# Substitutions in an antibody Fv against an EthD family reductase

The target, an EthD family reductase from Alphaproteobacteria (possibly one domain of it), whose residues are written without a prefix: MIVVSVSYPNDPATRFDEAYYLQTHIPMVKQRWSGMGLQSVQVLRGLGTPDGGPAPMRITALLAWDSTEALGRAVEAHGAEIFGDIPNFTDGRPVMQVSEPAG

The starting Fv, with heavy (H:) and light (L:) chains each numbered sequentially: VH: QVQLQQSGAELARPGASVKLSCKASGYTFKPPQANWVKQRTGQGLEWIGEIVPVDGDTYYNEKFKGKATLTADKSSSTAYMQLSSLTSEDSAVYFCTRVKLDLWQMGVTLDYWGQGTLVTVSA VL: QAVVTQESALTTSPGETVTLTCRSSTGAITASNLLNWVQEKPDHLFTGLIGGTSNRFPGVPARFSGSLIGDKAALTITGAQTEDEAIYFCALFLSLEQVFGGGTKLTVL

In silico complex, binder last:
């Protein structure tokens, strides 16, 4: 199992349409990729830093996958549709990382 | 190395149908998708649609719905495009191509192109 | 349906810097867009040059660079060469469609 994190920086110069993201984009991700090794999607809304400052990331999605091979095949098959939808909810660039459970 | 081999030139009459093929080789697994692009002489490129053989999903440019039908044979790694109700506007070279996505760079490319199939529609 | 607009033709000379632009009817082209620049040479020889805003693909000469300028995407050739004479397409990959620009014919004299 691996986890892909997709984070959108909380940049005041960018827009983020959270309603579209939750109601259209995330369901599309699930529809396309749940049969291709996507196990779960958890979306986290940034609340702030522990000292009360603004959150560095406005939204972080955590996508659990069976394997890096499954992720690769899913992206090659449907990635253009999924990533091509990003401008419909933001003009910012996501920050992405592939991780594995370490403990 | 990925290679896309397309079927030979087609000569057809108005109102007929033709079926073009694109055979992929050099993949470790089955091809993940196939895209089709139209180019008329002296014109730009038009995306026709995409087929994802693993689930049979298709995506069409609205302009080509009803004109183009995309299918695939997973066992032979071959994608097909049928063009129906041909008119002179359908005379063009048709390419199959592969989309490659680089997640980390928000990068996309059409990194492999078939050699093209000339379709000529004449009375 | 989205429309991608490019200059129809540009002329340059060997050693000069030339910039091709790409504009979308859907709004500004930003870092969130899946953008691709493709070169077509005679006999339908297609080569992907730039993916996203600025990612040059392996084997593409360093004189090719991509950027954003205002609301547009740009492909810049720094020190153009005679072999750069070609048609250059900008493409946007949107959720349910891929949209090519009309192509820019670059002449190098």
């Amino acid at each position: 199992m691996i986890v892909v994190s997709v984070s959108y920086p909380n940049d005041p110069a960018t827009r983020f349409d959270e309603a579209y993201y939750l109601q259209t984009h995330i369901p599309m991700v699930k529809q396309r990729w749940s049969g291709m090794g996507l196990q779960s999607v958890q979306v986290l809304r940034g609340l702030g830093t522990p000292d009360g400052g603004p959150a560095p990331m406005r939204i972080t999605a955590l996508l659990a996958w069976d394997s890096t091979e499954a992720l690769g095949r899913a992206v090659e098959a449907h990635g253009a549709e999924i990533f091509g939808d990003i401008p419909n909810f933001t003009d910012g660039r996501p920050v992405m990382q592939v991780s594995e459970p370490a403990g | 190395q990925v290679q896309l081999q397309q079927s030979g030139a087609e000569l057809a009459r108005p109102g007929a149908s033709v079926k073009l093929s694109c055979k992929a080789s050099g993949y470790t697994f089955k091809p993940p998708q196939a895209n089709w692009v139209k180019q008329r002489t002296g014109q730009g490129l038009e995306w026709i649609g995409e087929i994802v053989p693993v689930d049979g999903d298709t995506y069409y440019n609205e302009k080509f719905k009803g004109k183009a039908t995309l299918t695939a044979d997973k066992s032979s790694s071959t994608a097909y495009m049928q063009l129906s109700s041909l008119t002179s506007e359908d005379s063009a070279v048709y390419f199959c191509t592969r989309v490659k996505l680089d997640l980390w760079q928000m990068g996309v490319t059409l990194d492999y192109w078939g050699q093209g199939t000339l379709v000529t529609v004449s009375a | 349906q989205a429309v991608v607009t490019q200059e129809s033709a540009l002329t340059t000379s060997p050693g000069e810097t030339v910039t091709l632009t790409c504009r979308s009817s859907t709004g500004a082209i930003t870092a969130s867009n899946l953008l691709n620049w493709v070169q077509e040479k005679p006999d339908h020889l297609f080569t992907g040059l730039i993916g996203g805003t600025s990612n040059r693909f392996p084997g593409v000469p360093a004189r090719f660079s991509g950027s954003l300028i205002g609301d547009k995407a740009a492909l810049t050739i720094t020190g153009a060469q005679t072999e750069d004479e070609a048609i250059y397409f900008c493409a946007l990959f949107l959720s349910l469609e891929q949209v090519f620009g009309g192509g820019t014919k670059l002449t190098v004299l």

All structures and binding changes here are computational predictions, not experimental observations.

1. How would you describe the impact of H:L103→I + H:M106→F on binding? Positive, the prediction says. Both CDR-H3 positions keep their partners: H:I103 rests against V75 and F83, and H:F106 against F83, I86, R93 and P94. Stiffer hydrophobic side chains may fit this largely nonpolar patch better, though neither can be credited alone. A backbone hydrogen bond to R93 is lost at H:W104 and gained at L:A31. This mutant becomes the incumbent, the best design so far.

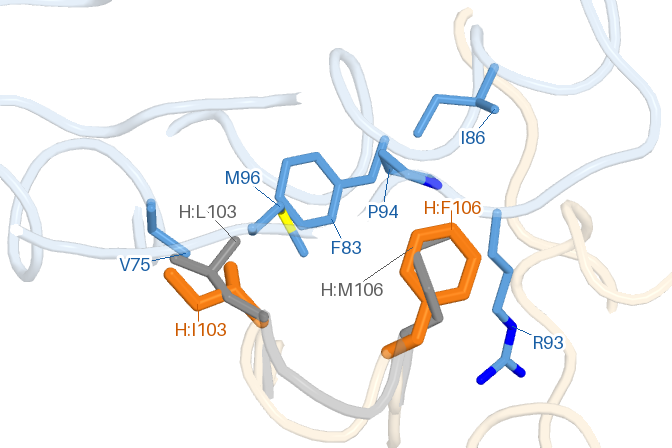
H:L103→I + H:M106→F beside V75, F83, I86, R93 and P94, with old side chains gray, new ones orange and target residues blue. Throughout, dashed lines are the polar contacts of just the one model drawn; the text counts only contacts that most of the models share.

2. Is H:E50→A + H:Y59→G + L:T53→N harmful or helpful to the complex? Neither; it is predicted to be roughly neutral. In CDR-H2, H:Y59 gives up hydrogen bonds and packing with R32, H78 and E81, while H:E50 only grazes A77 to begin with. In CDR-L2, the hydrogen bond from L:T53 to R93 fades. New backbone bonds, L:G52 to R93 and L:S95 to G84, may compensate. The incumbent stays.

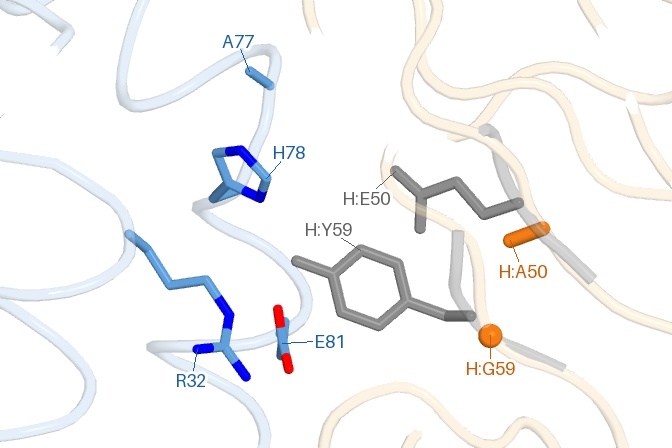
H:Y59→G + H:E50→A near R32, A77, H78 and E81.

3. Should H:D55→N be avoided? In this design, yes: predicted binding drops sharply. H:D55 in CDR-H2 hydrogen-bonds to H78, and the neutral amide may be a poorer partner in this setting. However, the mutant cannot be placed reliably on the target, so there are no new contacts to confirm that explanation. The aspartate remains.

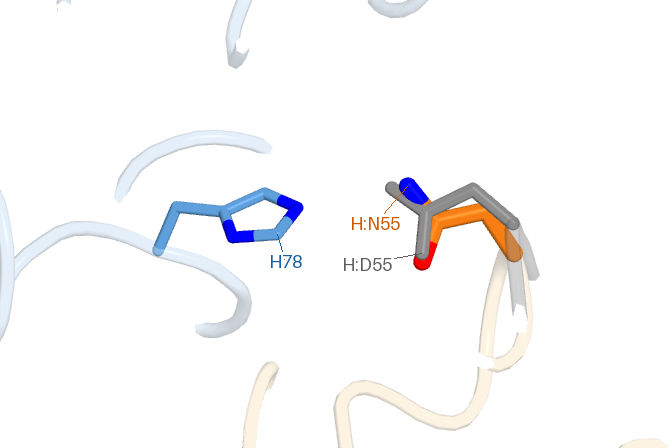
H:D55→N beside H78, with the mutant laid onto the incumbent's pose.

4. What is the impact of L:N33→H on binding? Positive, most likely. This CDR-L1 position lies against P87 both before and after, so the list of partners does not explain the gain. Plausibly, the flat imidazole covers the proline ring better than a small amide can. L:H33 joins the incumbent.

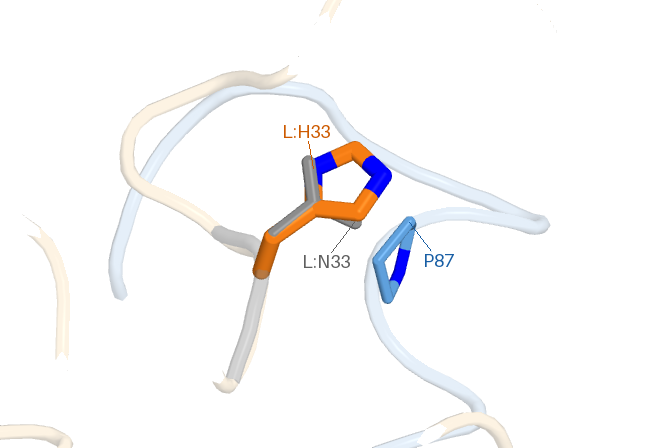
L:N33→H beside P87.

5. Does H:V52→I + H:D55→I + L:S32→T harm or help the complex? It is predicted to help. L:T32 keeps the serine's hydrogen bond to the T90 backbone, and its packing spreads from D91 to I86, T90, G92 and R93. H:W104 also gains V75 and F83.

In CDR-H2, H:I52 keeps A77 but leaves H78, and H:I55 trades its predecessor's hydrogen bond for nonpolar contact with A77 and H78. Polar links from H:D57 and H:Y59 to R32 disappear too. Broader packing seems to outweigh these losses, and all three substitutions are carried forward.

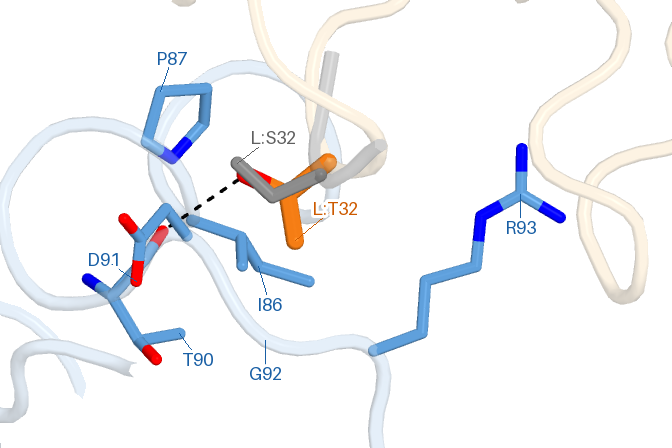
L:S32→T among I86, P87, T90, D91, G92 and R93.

6. Should H:I55→N + H:G56→D + L:T30→L + L:L96→N be avoided? No, it boosts predicted binding. The longer L:L30 in CDR-L1 reaches P87 as well as D91, and L:N96 in CDR-L3 meets E81, where the leucine has no lasting contact. H:N55 only skims A77 and H78, and position H:56 stays off the target, but nearby H:I52 gains E76 and H:V54 gains R73 and E76.

The credit cannot be divided, and all four enter the incumbent. H:N55, so costly in mutant 3, is evidently tolerated in these new surroundings.

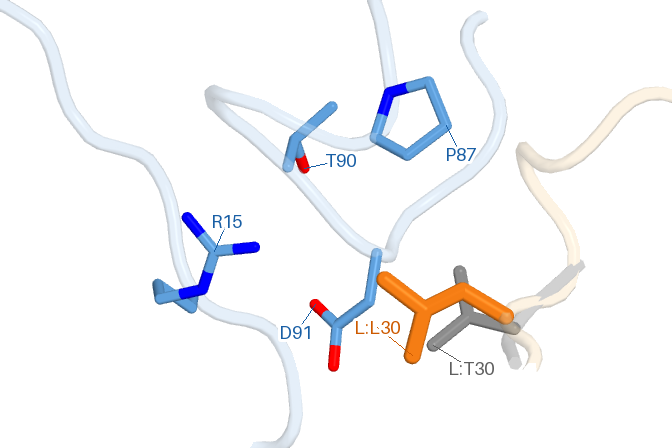
L:T30→L near R15, P87, T90 and D91.

7. How would you describe the effect of H:T109→D on binding? Negligible, most likely. Neither threonine nor aspartate at this CDR-H3 position keeps in touch with the target, so the added charge presumably has little to attract or repel. The incumbent is unchanged.

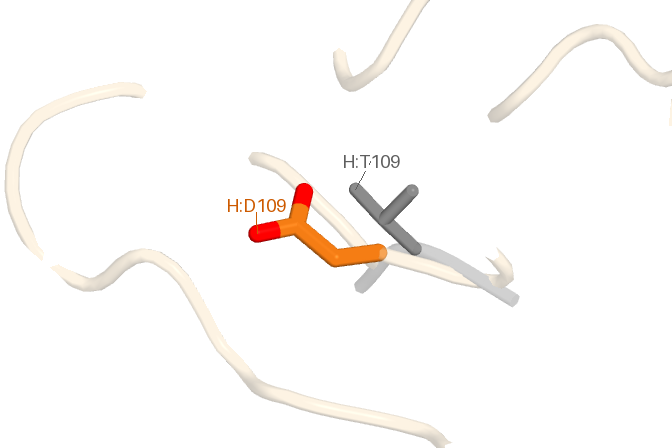
H:T109→D, with no target residue close enough to be drawn.

8. Is L:T32→S harmful or helpful to the complex? Very harmful, according to the prediction. L:T32 nestles against I86, P87 and the loop from T90 to R93, hydrogen-bonding to the T90 backbone. Serine retains only I86 and P87, and H:W104 loses V75 and F83. The side chains differ by just a methyl group, which probably fills space and holds the hydroxyl in position. The threonine stays.

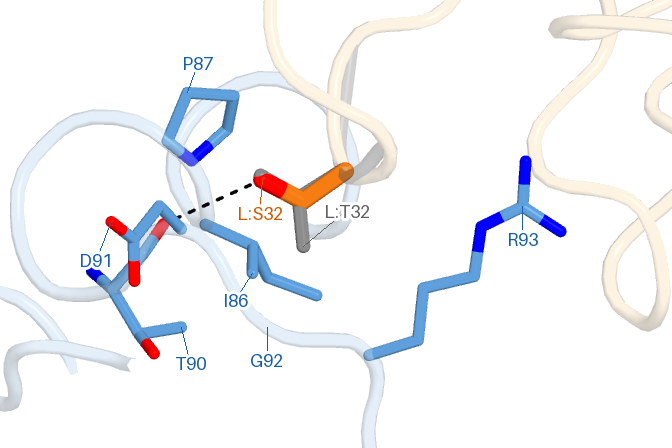
L:T32→S among I86, P87, T90, D91, G92 and R93.

9. Should H:Q33→L be avoided? Not necessarily; it is predicted to be neutral. The CDR-H1 glutamine hydrogen-bonds to the backbone of E76, whereas leucine cannot and merely brushes that residue. The bond seems to be worth little, perhaps because water serves equally well as a partner. With nothing gained, H:Q33 is retained.

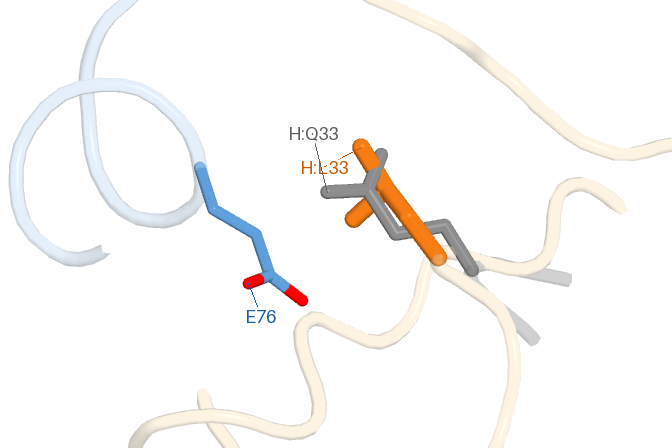
H:Q33→L beside E76.

10. What does H:V54→I + L:T32→S + L:F93→Y do to binding? The predicted impact is strongly negative. L:S32 keeps the T90 hydrogen bond this time, but its packing shrinks to P87. In CDR-H2, H:V54 sits against R73, E76 and A77, while isoleucine makes only glancing contacts. L:Y93 in CDR-L3 keeps A80 and adds E81. Given mutant 8, the serine could account for the drop, although the others may contribute. None is kept.

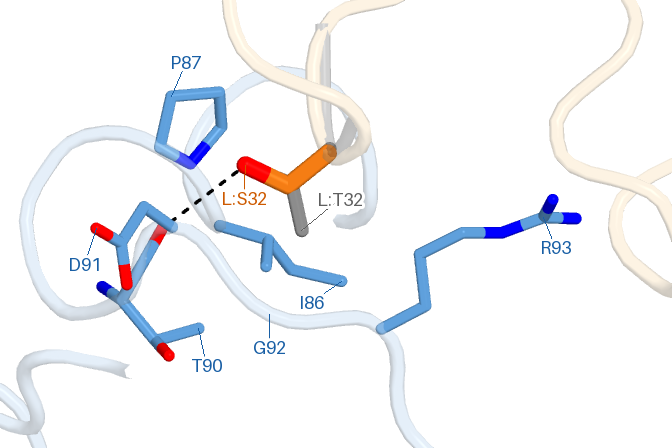
L:T32→S shown with I86, P87, T90, D91, G92 and R93.

11. Is L:T53→I harmful or helpful to the complex? Helpful, the model predicts. Either side chain only grazes R93, so direct contact does not explain the gain. Its neighbor L:G52, however, forms a backbone hydrogen bond to R93, and H:V108 comes up against A80. The isoleucine may act indirectly by settling CDR-L2 and the adjacent CDR-H3. It joins the incumbent.

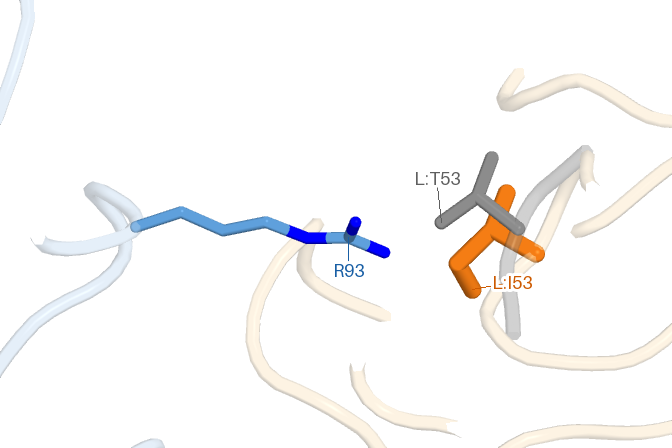
L:T53→I near R93.

12. Should H:I52→H + H:I103→L be avoided? Yes, predicted binding drops. H:H52 hydrogen-bonds to the backbone of E76 and A77 but loses the isoleucine's packing against E76. H:L103 keeps G79 and F83 while exchanging V75 for A80. H:V54 also leaves E76, and H:V108 leaves A80. The new polar bonds apparently fail to repay a poorer fit along the helix, though either substitution could be responsible. Both isoleucines remain.

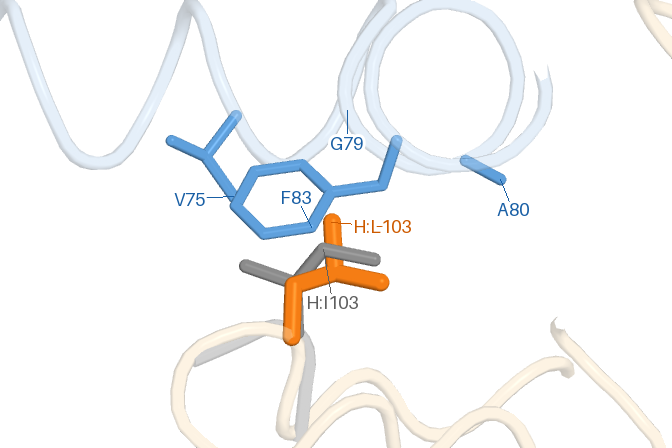
H:I103→L beside V75, G79, A80 and F83.

13. How would you describe the impact of H:F29→S + L:L30→T + L:H33→N + L:I53→T on binding? Strongly negative, most likely. L:T30 keeps D91 but no longer reaches P87, while L:N33 still meets P87 and L:T53 still skims R93. These last two reverse the gains of mutants 4 and 11. H:F29 has no steady target contact, but usually anchors CDR-H1 in the antibody core, so serine may loosen that loop. H:V54 also loses R73 and A77. The incumbent stands.

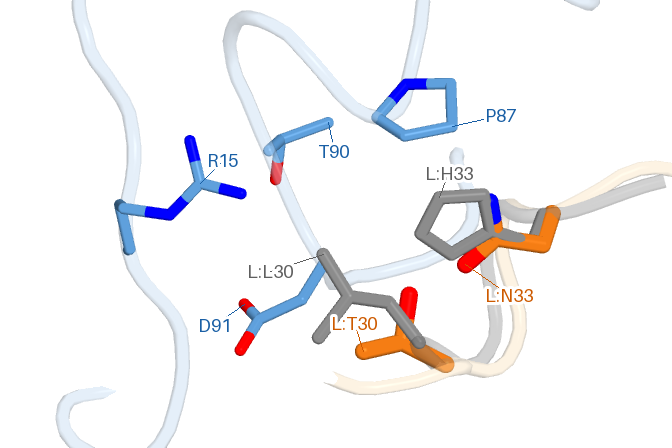
L:L30→T + L:H33→N near R15, P87, T90 and D91.

14. Is H:I52→Q + H:F106→Y + L:L34→D + L:F93→W harmful or helpful? It is predicted to be severely harmful. The model finds no trustworthy arrangement of the complex, so only the old contacts offer clues. L:L34 in CDR-L1 covers A80, F83 and G84, an unpromising place for a charge. H:F106 would bring a hydroxyl toward F83 and I86, H:I52 would turn polar against E76 and A77, and L:F93 would grow bulkier against A80. Any of these could contribute, and none is adopted.

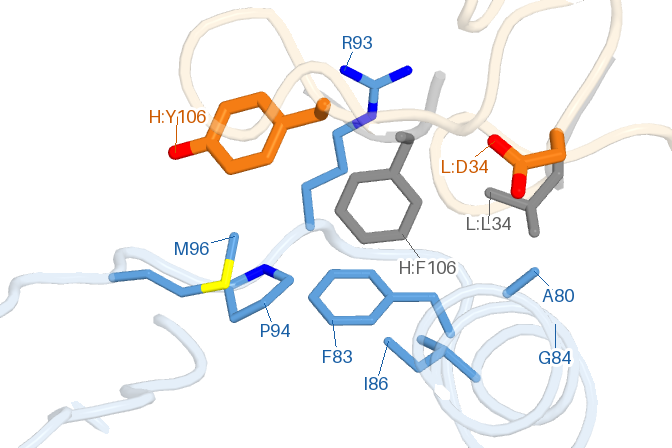
H:F106→Y + L:L34→D laid onto the incumbent's pose, near A80, F83, G84, I86, R93 and P94.

15. Should H:F106→E be avoided? Yes, predicted binding falls steeply. Glutamate forms a salt bridge with R93 but abandons the ring's packing against F83, I86, R93 and P94. The damage spreads: H:I103 loses G79, H:W104 loses V75 and L:L34 loses F83. The phenylalanine appears to support a hydrophobic cluster that an ion pair cannot replace, and it stays.

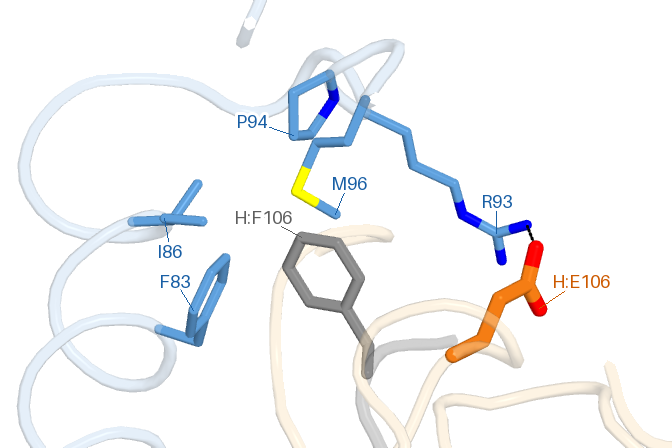
H:F106→E among F83, I86, R93, P94 and M96.

16. What is the impact of H:F106→L + L:T32→L + L:G52→R + L:F93→L on binding? Strongly negative, in the prediction. H:L106 keeps F83 and P94 and reaches M96, but lets go of I86 and R93. L:L32 has no hydroxyl for the T90 backbone and loses T90, D91 and G92. L:R52 replaces a backbone hydrogen bond to R93 with a nearby like charge, while L:L93 still touches A80. Poorer fit and repulsion around R93 are both plausible causes. The incumbent is unchanged.

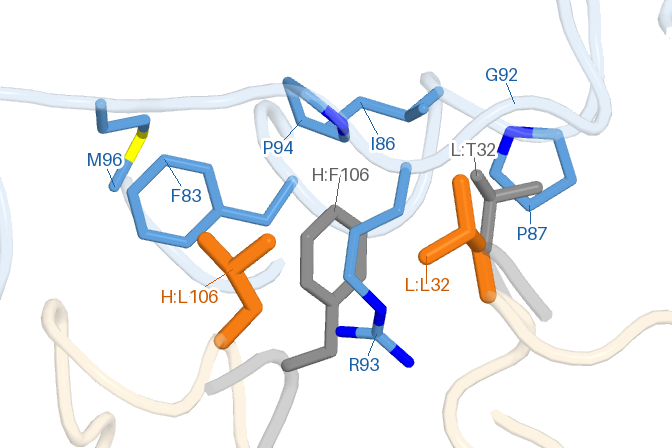
L:T32→L + H:F106→L among F83, I86, P87, G92, R93, P94 and M96.

17. Does H:N55→D + L:L30→T + L:T32→S harm or help the complex? The model predicts substantial harm. H:D55 regains its hydrogen bond to H78, but neighboring H:V54 loses R73, E76 and A77. L:T30 loses P87, and L:S32 is left with D91 and the bond to T90. As in mutant 10, that bond alone seems unable to stand in for the threonine's packing. None of these reversions is kept.

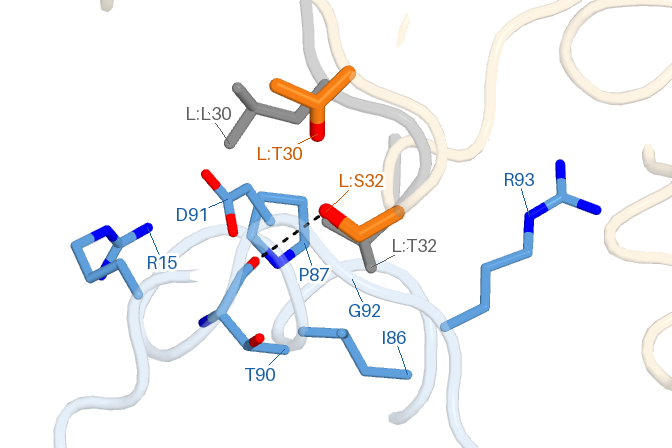
L:T32→S + L:L30→T near I86, P87, T90, D91, G92 and R93.

18. Should L:F93→Y be avoided? Not necessarily; its predicted effect is neutral. Both rings rest against A80, and the hydroxyl finds no new target partner. This suggests that the tyrosine is not the main problem in mutant 10. L:F93 stays.

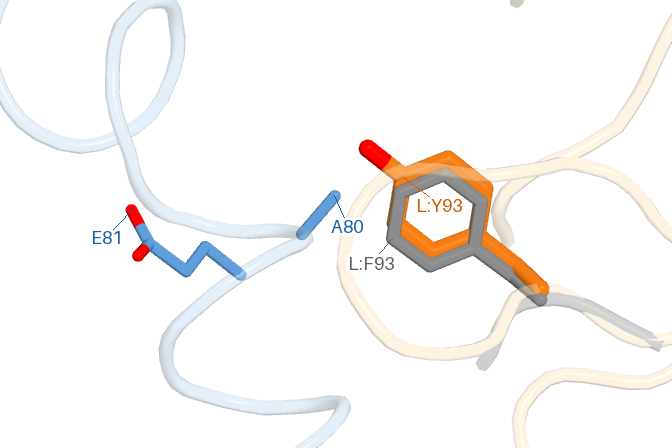
L:F93→Y near A80 and E81.

The best design overall is mutant 11, which is predicted to bind far better than the start and has a confidently modelled interface. It carries H:V52→I + H:D55→N + H:G56→D + H:L103→I + H:M106→F + L:T30→L + L:S32→T + L:N33→H + L:T53→I + L:L96→N.

Its sequence is: VH: QVQLQQSGAELARPGASVKLSCKASGYTFKPPQANWVKQRTGQGLEWIGEIIPVNDDTYYNEKFKGKATLTADKSSSTAYMQLSSLTSEDSAVYFCTRVKLDIWQFGVTLDYWGQGTLVTVSA VL: QAVVTQESALTTSPGETVTLTCRSSTGAILATHLLNWVQEKPDHLFTGLIGGISNRFPGVPARFSGSLIGDKAALTITGAQTEDEAIYFCALFLSNEQVFGGGTKLTVL

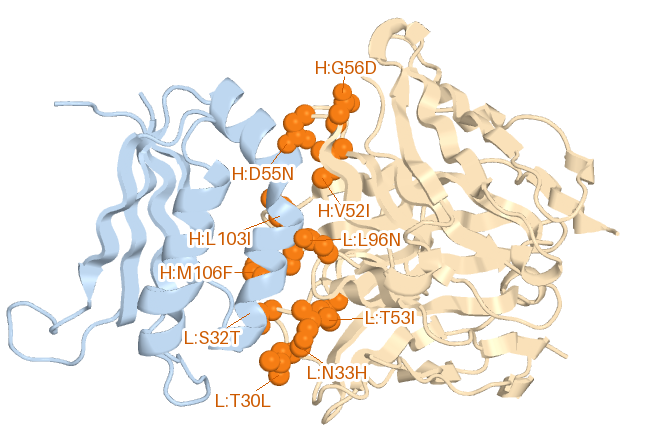
The whole final complex, with the target pale blue, the binder pale orange and side chains that differ from the start as orange spheres.

For this target, the predictions favor close hydrophobic packing around F83. H:I103, H:W104 and L:L34 cover the helical surface from L71 to G84, with the tryptophan also reaching M96, and the aromatic H:F106 spans F83, I86, R93 and P94. Branched nonpolar residues at H:52 and H:54 line the stretch from R73 to A77.

Around P87 and the following loop, the predictions favor threonine at L:32, which offers both a methyl for packing and a hydroxyl for the T90 backbone. Histidine at L:33 and leucine at L:30 cover P87. R93 takes backbone hydrogen bonds from L:A31 and L:G52, with isoleucine preferred over threonine next door at L:53. H:K30 with E76 and L:N96 with E81 add polar contacts, though neither is tested alone.

The clearest things to avoid are serine at L:32 and a negative charge at H:106. Charge at L:34 and arginine at L:52 are also suspect, though seen only in combinations, while the value of H:55 depends on its surroundings. Throughout, a new hydrogen bond or salt bridge is not predicted to pay when it comes at the expense of this packing.